Designing a minibinder against a MarR family regulator

The target was a MarR family winged helix-turn-helix transcriptional regulator from Mammaliicoccus.

Target sequence: MENIEKEELLQDFKTKLLRLNTNFKFLCGHVANSNGYSLNYLNLLYFISENEGMTLAGLAESLDMDKGNLSRLLNEQIREGYVEKKMDSEDNRKIHVFITEVGSEKIKELNKICITNLDHLLKILPNEE

Starting binder sequence: SNQEVKDVFESLEKIAKLLVKSPDKKIRKSAKKMLKSTLKHQKKGDEDDLDKTLDQLYDIIHQ

Folding the sequences together gives this model.
């Protein structure tokens, strides 16, 4: 198999993995464990970065997560400086969630580490003549 | 969704079929196990089945 065909296969694989918001284990699993982050913590952080401005209720529904667990993880991310809450300008009972600049930089850092699994896979895929 | 899981298993089948041809005996052995898991789950596997199969791939990469 030519290198171009291998790269296309792995790019397609990456795209399919990224459609599964709750399935970061392959991409980031050992990185999560090494850094003390649960997969639910990482899923929440990545989901917020992709869906800024979502309400707390919207996040819970989209991630199929109990609101208590969501609130706990979100508060941890706020304490870390990765995420912030902003009150809705028209309804102060609605709270919207955003990634911070520090959170965005953390996502970039994690992406570099997580992508190395795909680079490693490319190296071990056999070449066929 | 079920289709999204099936799409990933489709890629895993292609990847596993290449890895079973690896010149490395450890990779070939582990890839045969991964291919068996992939073929077992590709039509009706859920996200838990997918996670387990992805763990097998992760172990191959990081042996």
């Amino acid at each position: 198999m030519e290198n171009i065909e291998k790269e296309e296969l792995l790019q397609d694989f990456k795209t399919k993995l990224l459609r599964l918001n709750t399935n970061f284990k392959f991409l980031c699993g050992h990185v999560a464990n090494s850094n003390g982050y649960s997969l639910n913590y990482l899923n929440l952080l990545y989901f917020i970065s992709e869906n800024e401005g979502m309400t707390l209720a919207g996040l819970a529904e989209s991630l199929d997560m109990d609101k208590g667990n969501l609130s706990r993880l979100l508060n941890e991310q706020i304490r870390e400086g990765y995420v912030e809450k902003k009150m809705d300008s028209e309804d102060n009972r609605k709270i919207h969630v955003f990634i911070t600049e520090v959170g965005s930089e953390k996502i970039k850092e994690l992406n570099k580490i997580c992508i190395t699994n795909l680079d490693h896979l490319l190296k071990i895929l056999p070449n066929e003549e | 969704s079920n289709q999204e899981v099936k799409d990933v298993f489709e890629s895993l089948e292609k990847i596993a079929k290449l890895l079973v041809k690896s010149p490395d005996k450890k990779i070939r052995k582990s890839a045969k196990k991964m291919l068996k898991s992939t073929l077992k789950h590709q039509k009706k596997g859920d996200e838990d089945d997918l996670d387990k199969t992805l763990d097998q791939l992760y172990d191959i990469i990081h042996q």

All structures and outcomes here were computed predictions, with no experimental check.

1. Consider isoleucine in place of Leu18 and asparagine in place of Asp55, which together worsened predicted binding. On binder helix 1, Ile18 kept leucine's contacts with target Met1 and Leu125 and added Pro126. On helix 3, uncharged Asn55 gave up the salt bridge to target Lys25 without finding another partner, a plausible but unisolated cost. The starting design remained the baseline.

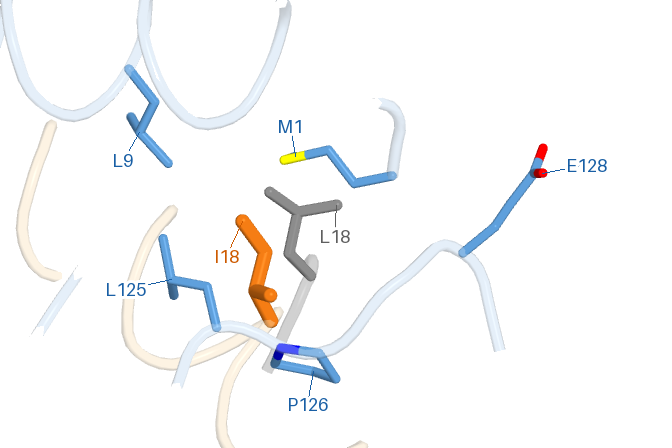
Isoleucine in place of Leu18 near target Met1, Leu125 and Pro126, with the old side chain gray, the new one orange and target residues blue. Here and below, any dashes link polar atoms that lie close in one sampled model; the text counts only contacts that most of the models share.

2. The variant with asparagine in place of His62 probably bound about as strongly as the baseline. At the end of binder helix 3, histidine had hydrogen-bonded to target Asn117, whereas asparagine only grazed Asn117 and His120. That bond seemed dispensable, and the mutation was not kept.

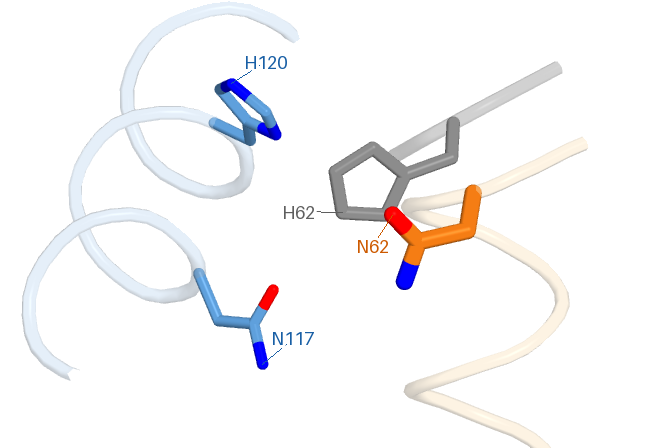
Asparagine in place of His62, beside target Asn117 and His120.

3. The mutations were leucine in place of Ile15, asparagine in place of Leu50 and proline in place of Leu54; predicted binding was greatly weakened, and the baseline stood. The complex could not be modeled reliably. Binder Ile15 and Leu54 had both rested against target Phe13 and nearby leucines, while Leu50 had little contact. Proline disrupts helices, making it the leading suspect, though it was not tested alone.

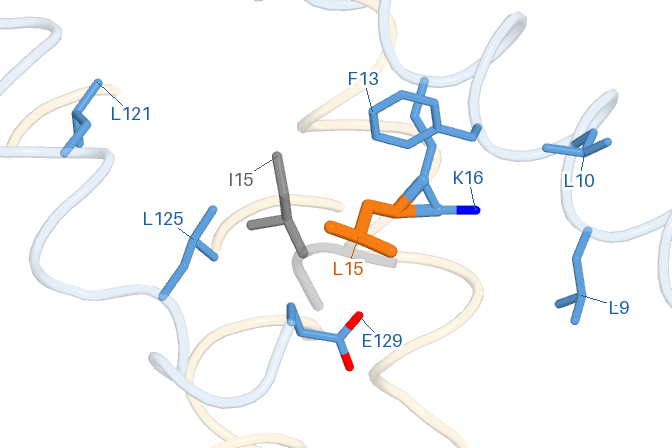
Leucine in place of Ile15, near target Leu9, Phe13 and Leu121.

4. This step modeled arginine in place of Glu47, leucine in place of Asp55 and asparagine in place of His62, which appeared to enhance binding. All lay on binder helix 3. The longer Arg47 kept a hydrogen bond to target Thr22 and also packed against it. Leu55 traded the Lys25 salt bridge for nonpolar contact with target Phe26, and Asn62 touched target His30 while bonding to Asn117. Asn62 alone had made little difference, suggesting that the gain needed at least one of the others. All three entered the baseline.

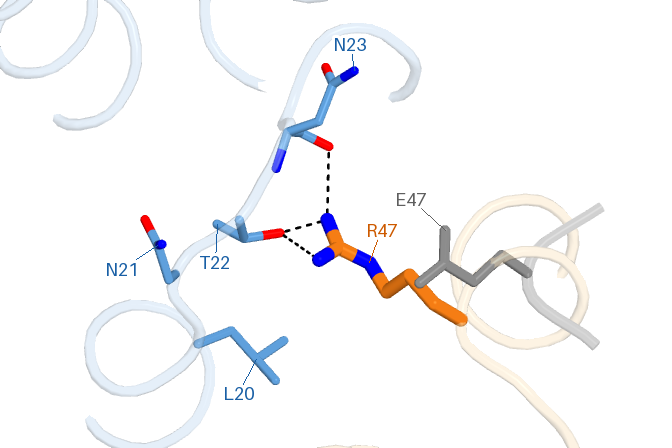
Arginine in place of Glu47, beside target Thr22 and Asn23.

5. What lysine in place of Gln42 did to predicted binding was leave it essentially as it was. Neither side chain, on binder helix 2, made lasting contact with the target, so the added charge presumably had no partner there. Gln42 stayed.

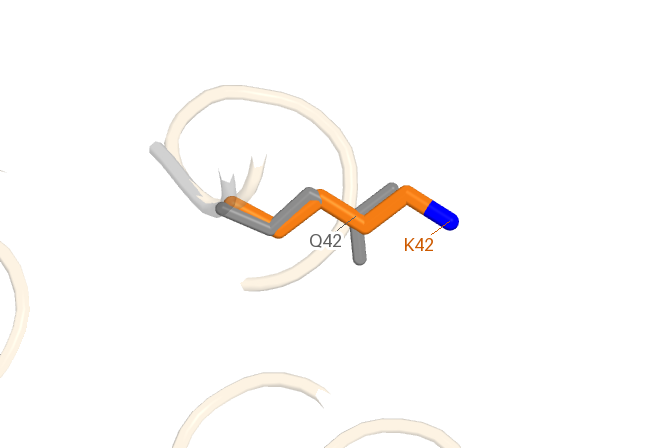
Lysine in place of Gln42, with no target residue close enough to be drawn.

6. The binder was modified through alanine in place of Glu10, glutamate in place of Arg47 and glutamine in place of Leu55, and its predicted affinity fell. Ala10, on helix 1, lost the salt bridge to target Lys16. Glu47 left target Thr22 for a salt bridge with Lys25, and polar Gln55 left target Phe26, only brushing His30. The new charge pair apparently could not offset these losses, and none of the mutations was kept.

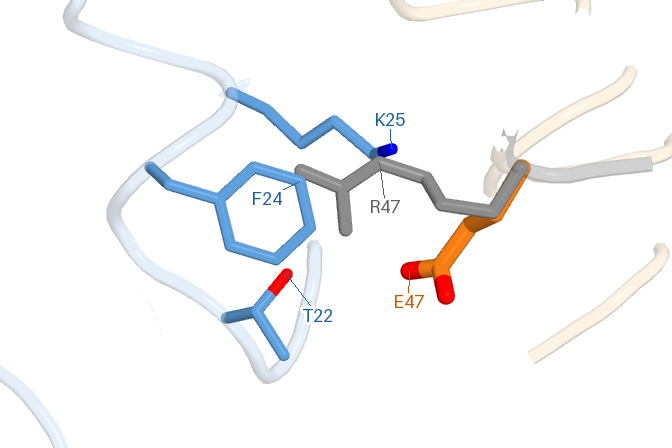
Glutamate in place of Arg47 near target Thr22 and Lys25, with the old binder laid onto the new pose.

7. Consider methionine in place of Leu57 and valine in place of Tyr58, which left predicted binding about the same. On binder helix 3, Met57 retained target Phe13 and added Leu121. Val58 kept target Leu27 and exchanged Asn117 for Val31. The tyrosine ring thus seemed unnecessary, although the two effects might have canceled. The baseline was retained.

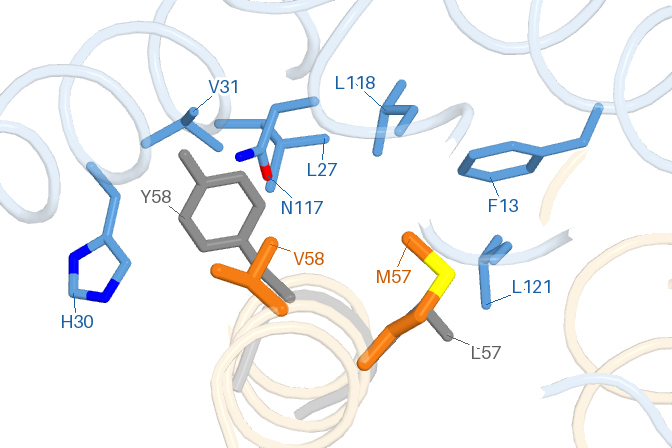
Valine in place of Tyr58 and methionine in place of Leu57, near target Phe13, Leu27, Val31 and Leu121.

8. The variant with glutamate in place of Asp7 and methionine in place of Glu10 probably bound about as strongly as the baseline. On binder helix 1, Glu7 kept its contacts with target Lys16 and formed a salt bridge with Arg19, while Met10 lost the one with Lys16. One charge pair may have made up for the other. Neither mutation was carried forward.

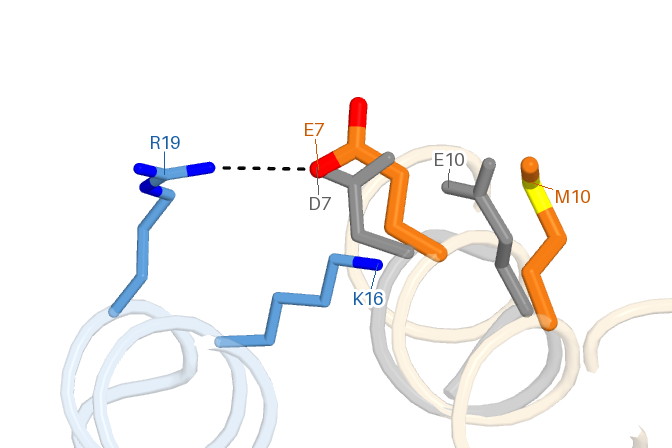
Glutamate in place of Asp7 and methionine in place of Glu10, beside target Lys16 and Arg19.

9. The mutations were asparagine in place of Asp7, phenylalanine in place of Leu19 and asparagine in place of Ser22; predicted binding was weakened, so the baseline stayed. Asn7 still met target Lys16, but without a complementary charge. Phe19 added target Leu121 to Ile124 and Leu125, and Asn22, in a binder loop, bonded to the Ile124 backbone. However, binder Ile15 lost Leu121 and Ile27 lost Ile124, suggesting that the bulky ring displaced its neighbors.

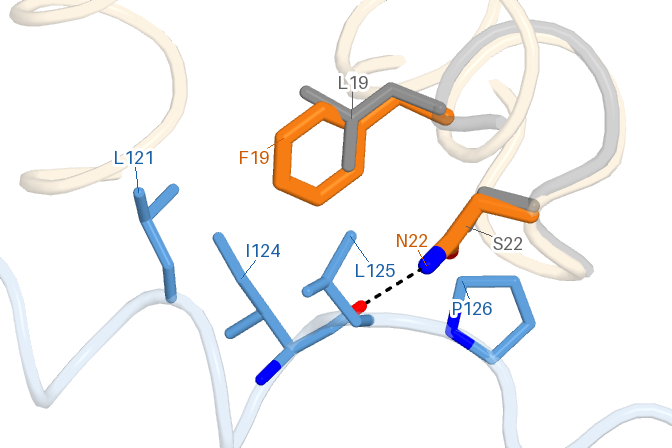
Phenylalanine in place of Leu19 and asparagine in place of Ser22, near target Leu121, Ile124 and Leu125.

10. This step modeled alanine in place of Tyr58, which appeared to enhance binding. Tyrosine had lain against target Leu27 and Asn117, whereas alanine touched His30. Earlier in helix 3, binder Arg47 and Leu50 gained contact with target Asn23, although helix 1 lost hydrogen bonds to target Lys16. Removing the ring may have let helix 3 settle more closely. Ala58 joined the baseline.

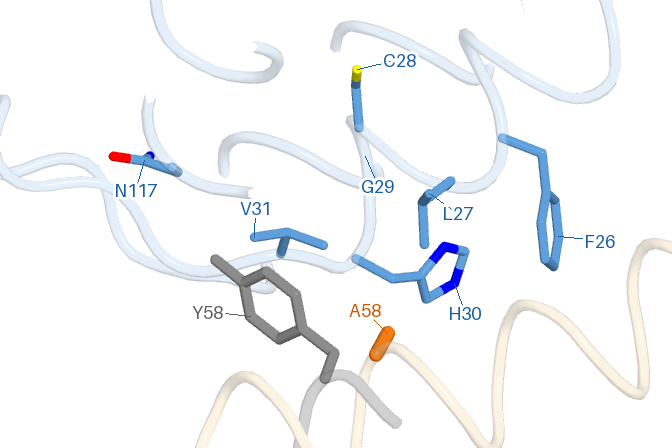
Alanine in place of Tyr58, near target Leu27, His30 and Asn117.

11. What valine in place of Thr53 and leucine in place of Ile61 did to predicted binding was strengthen it, and both joined the baseline. Position 53 had no lasting target contact with either residue. Leu61 kept target Leu121 but lost Val31, while binder Leu55 regained target Phe26. These contacts did not clearly explain the gain. Leucine favors helices more than isoleucine does, which may have steadied helix 3.

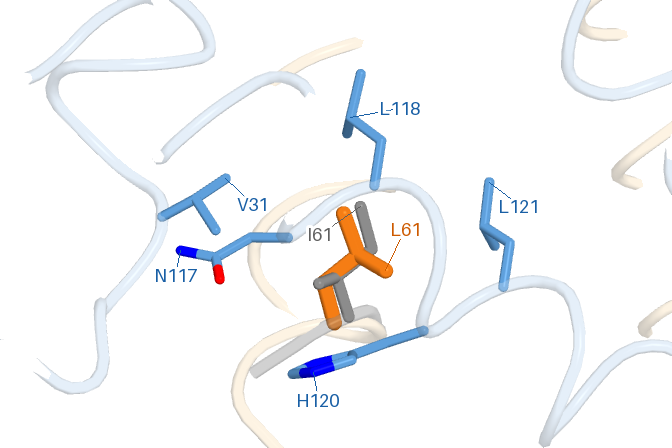
Leucine in place of Ile61, near target Val31 and Leu121.

12. The binder was modified through glutamate in place of Arg47 and serine in place of Ala58, and its predicted affinity fell sharply. Glu47 lost arginine's packing and backbone hydrogen bond with target Asn23. Ser58 exchanged contact with target His30 for a bond to the Phe26 backbone, and binder Asn62 lost its bond to target Ala32. As in step 6, removing arginine accompanied a decline, but serine could have shared the blame. The baseline stood.

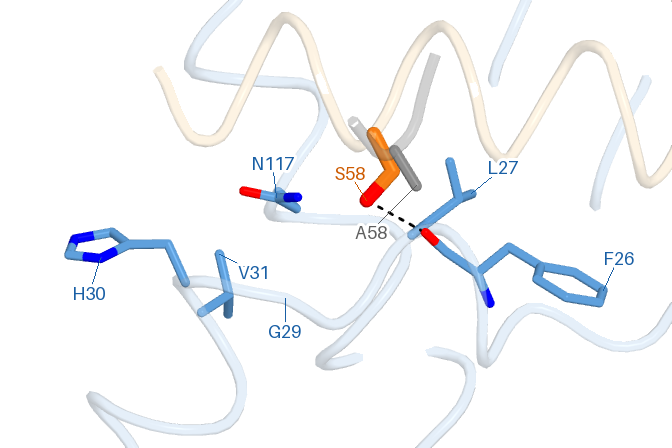
Serine in place of Ala58, beside target Phe26 and His30.

13. Consider phenylalanine in place of Ile15, arginine in place of Leu18 and isoleucine in place of Ala58, which greatly worsened predicted binding and were discarded. Phe15 added target Leu121 and Leu125 to Leu9 and Phe13. Arg18 abandoned target Met1 and Leu125 for a salt bridge with Glu5 and a bond to the Pro126 backbone. Ile58 touched target Leu27 instead of His30. Three larger side chains may together have disturbed the fit, despite their new contacts.

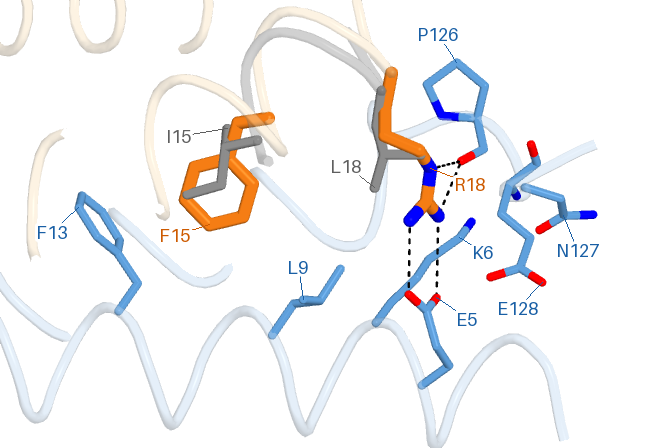
Arginine in place of Leu18 and phenylalanine in place of Ile15, near target Glu5, Leu9, Phe13 and Pro126.

14. The variant with leucine in place of Asn62 probably bound far less strongly, so asparagine stayed. In this baseline, binder Asn62 hydrogen-bonded to the backbone of target His30 and Ala32. Leucine, similar in size but nonpolar, merely skimmed His30 and Ser34, and binder Leu54 and Ala58 also lost contacts. This lone mutation suggested that the amide had come to anchor the end of helix 3.

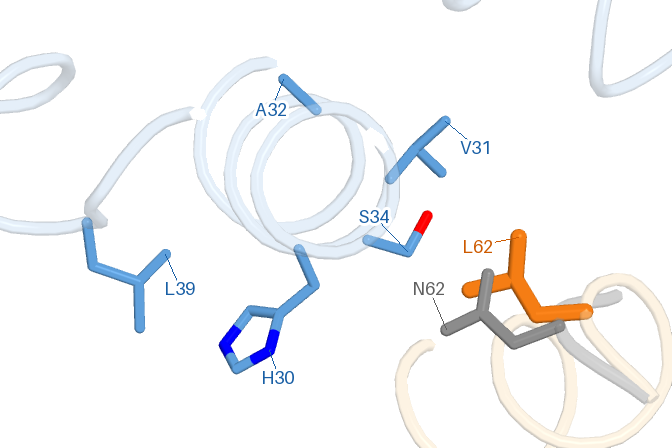
Leucine in place of Asn62, near target His30, Ala32 and Ser34.

15. The mutations were asparagine in place of Asp7, phenylalanine in place of Leu19 and glutamate in place of Asp51; predicted binding was greatly weakened, and none was kept. Asn7 gained a backbone hydrogen bond with target Lys16. Phe19 added target Leu121 and Pro126, but binder Ile27 again lost target Ile124. The longer Glu51 kept target Phe26 yet lost its bond to Asn23, as did binder Arg47. Disruption around Asn23 may have compounded the problem seen in step 9.

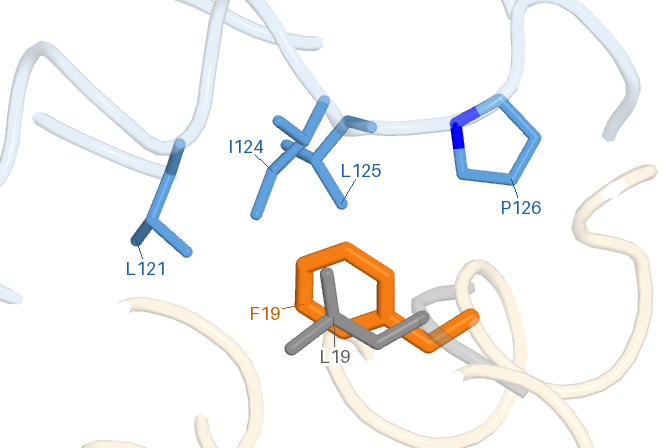
Phenylalanine in place of Leu19, near target Leu121, Ile124, Leu125 and Pro126.

16. This step modeled threonine in place of Ile15, tyrosine in place of Leu50 and alanine in place of Asp51, which appeared to impair binding severely. No dependable bound arrangement emerged. Binder Ile15 had packed against target Leu9 and Phe13, Leu50 against Asn23, and Asp51 had bonded to Asn23 and touched Phe26. Altering both patches at once may have cost too much, and the baseline stayed.

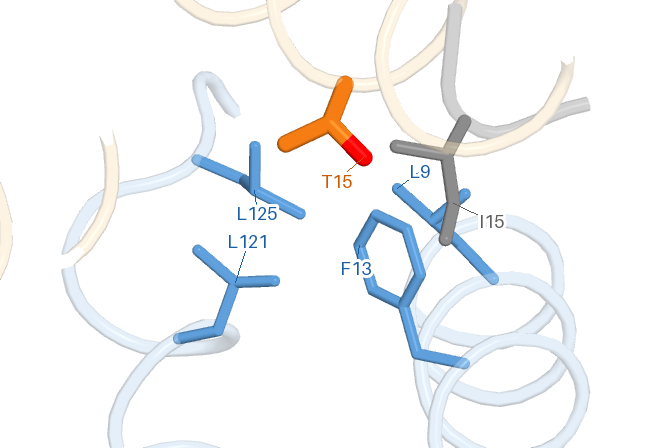
Threonine in place of Ile15, near target Leu9 and Phe13.

The best design came from step 11 and was predicted to bind far better than the start. It carried the new residues Arg47, Val53, Leu55, Ala58, Leu61 and Asn62.

Final binder sequence: SNQEVKDVFESLEKIAKLLVKSPDKKIRKSAKKMLKSTLKHQKKGDRDDLDKVLLQLADILNQ

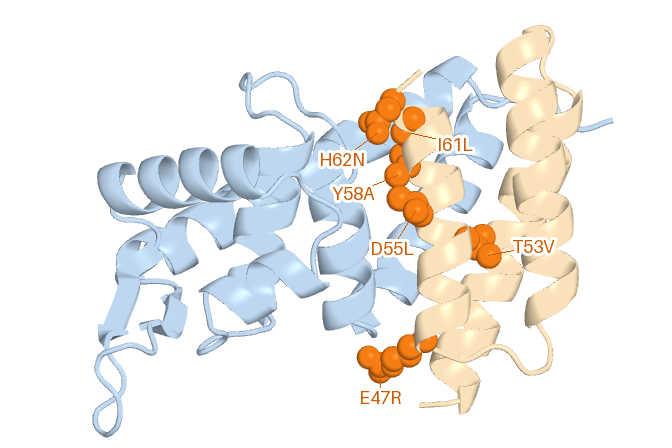
The final complex, with the target pale blue, the binder pale orange and side chains that differ from the start as orange spheres.

The predictions favored a nonpolar core, with binder Val8, Leu12, Ile15, Leu54 and Leu57 covering target Leu9, Phe13 and Leu17. Beside it, leucines at binder positions 18, 19 and 61 met target Met1, Leu121, Ile124 and Leu125, and Leu55 met target Phe26. Small Ala58 suited the surface at target His30. Around this core, the predictions favored Arg47 and Asp51 at target Asn23, Asn62 at the backbone of target His30 and Ala32, and acidic residues near target Lys16.

The clearest choices to avoid, each isolated in a single mutation, were tyrosine at binder position 58 and leucine at 62. The predictions also disfavored combinations that replaced Ile15, restored Glu47, paired Asn7 with Phe19 or put proline in helix 3, though individual blame remained uncertain.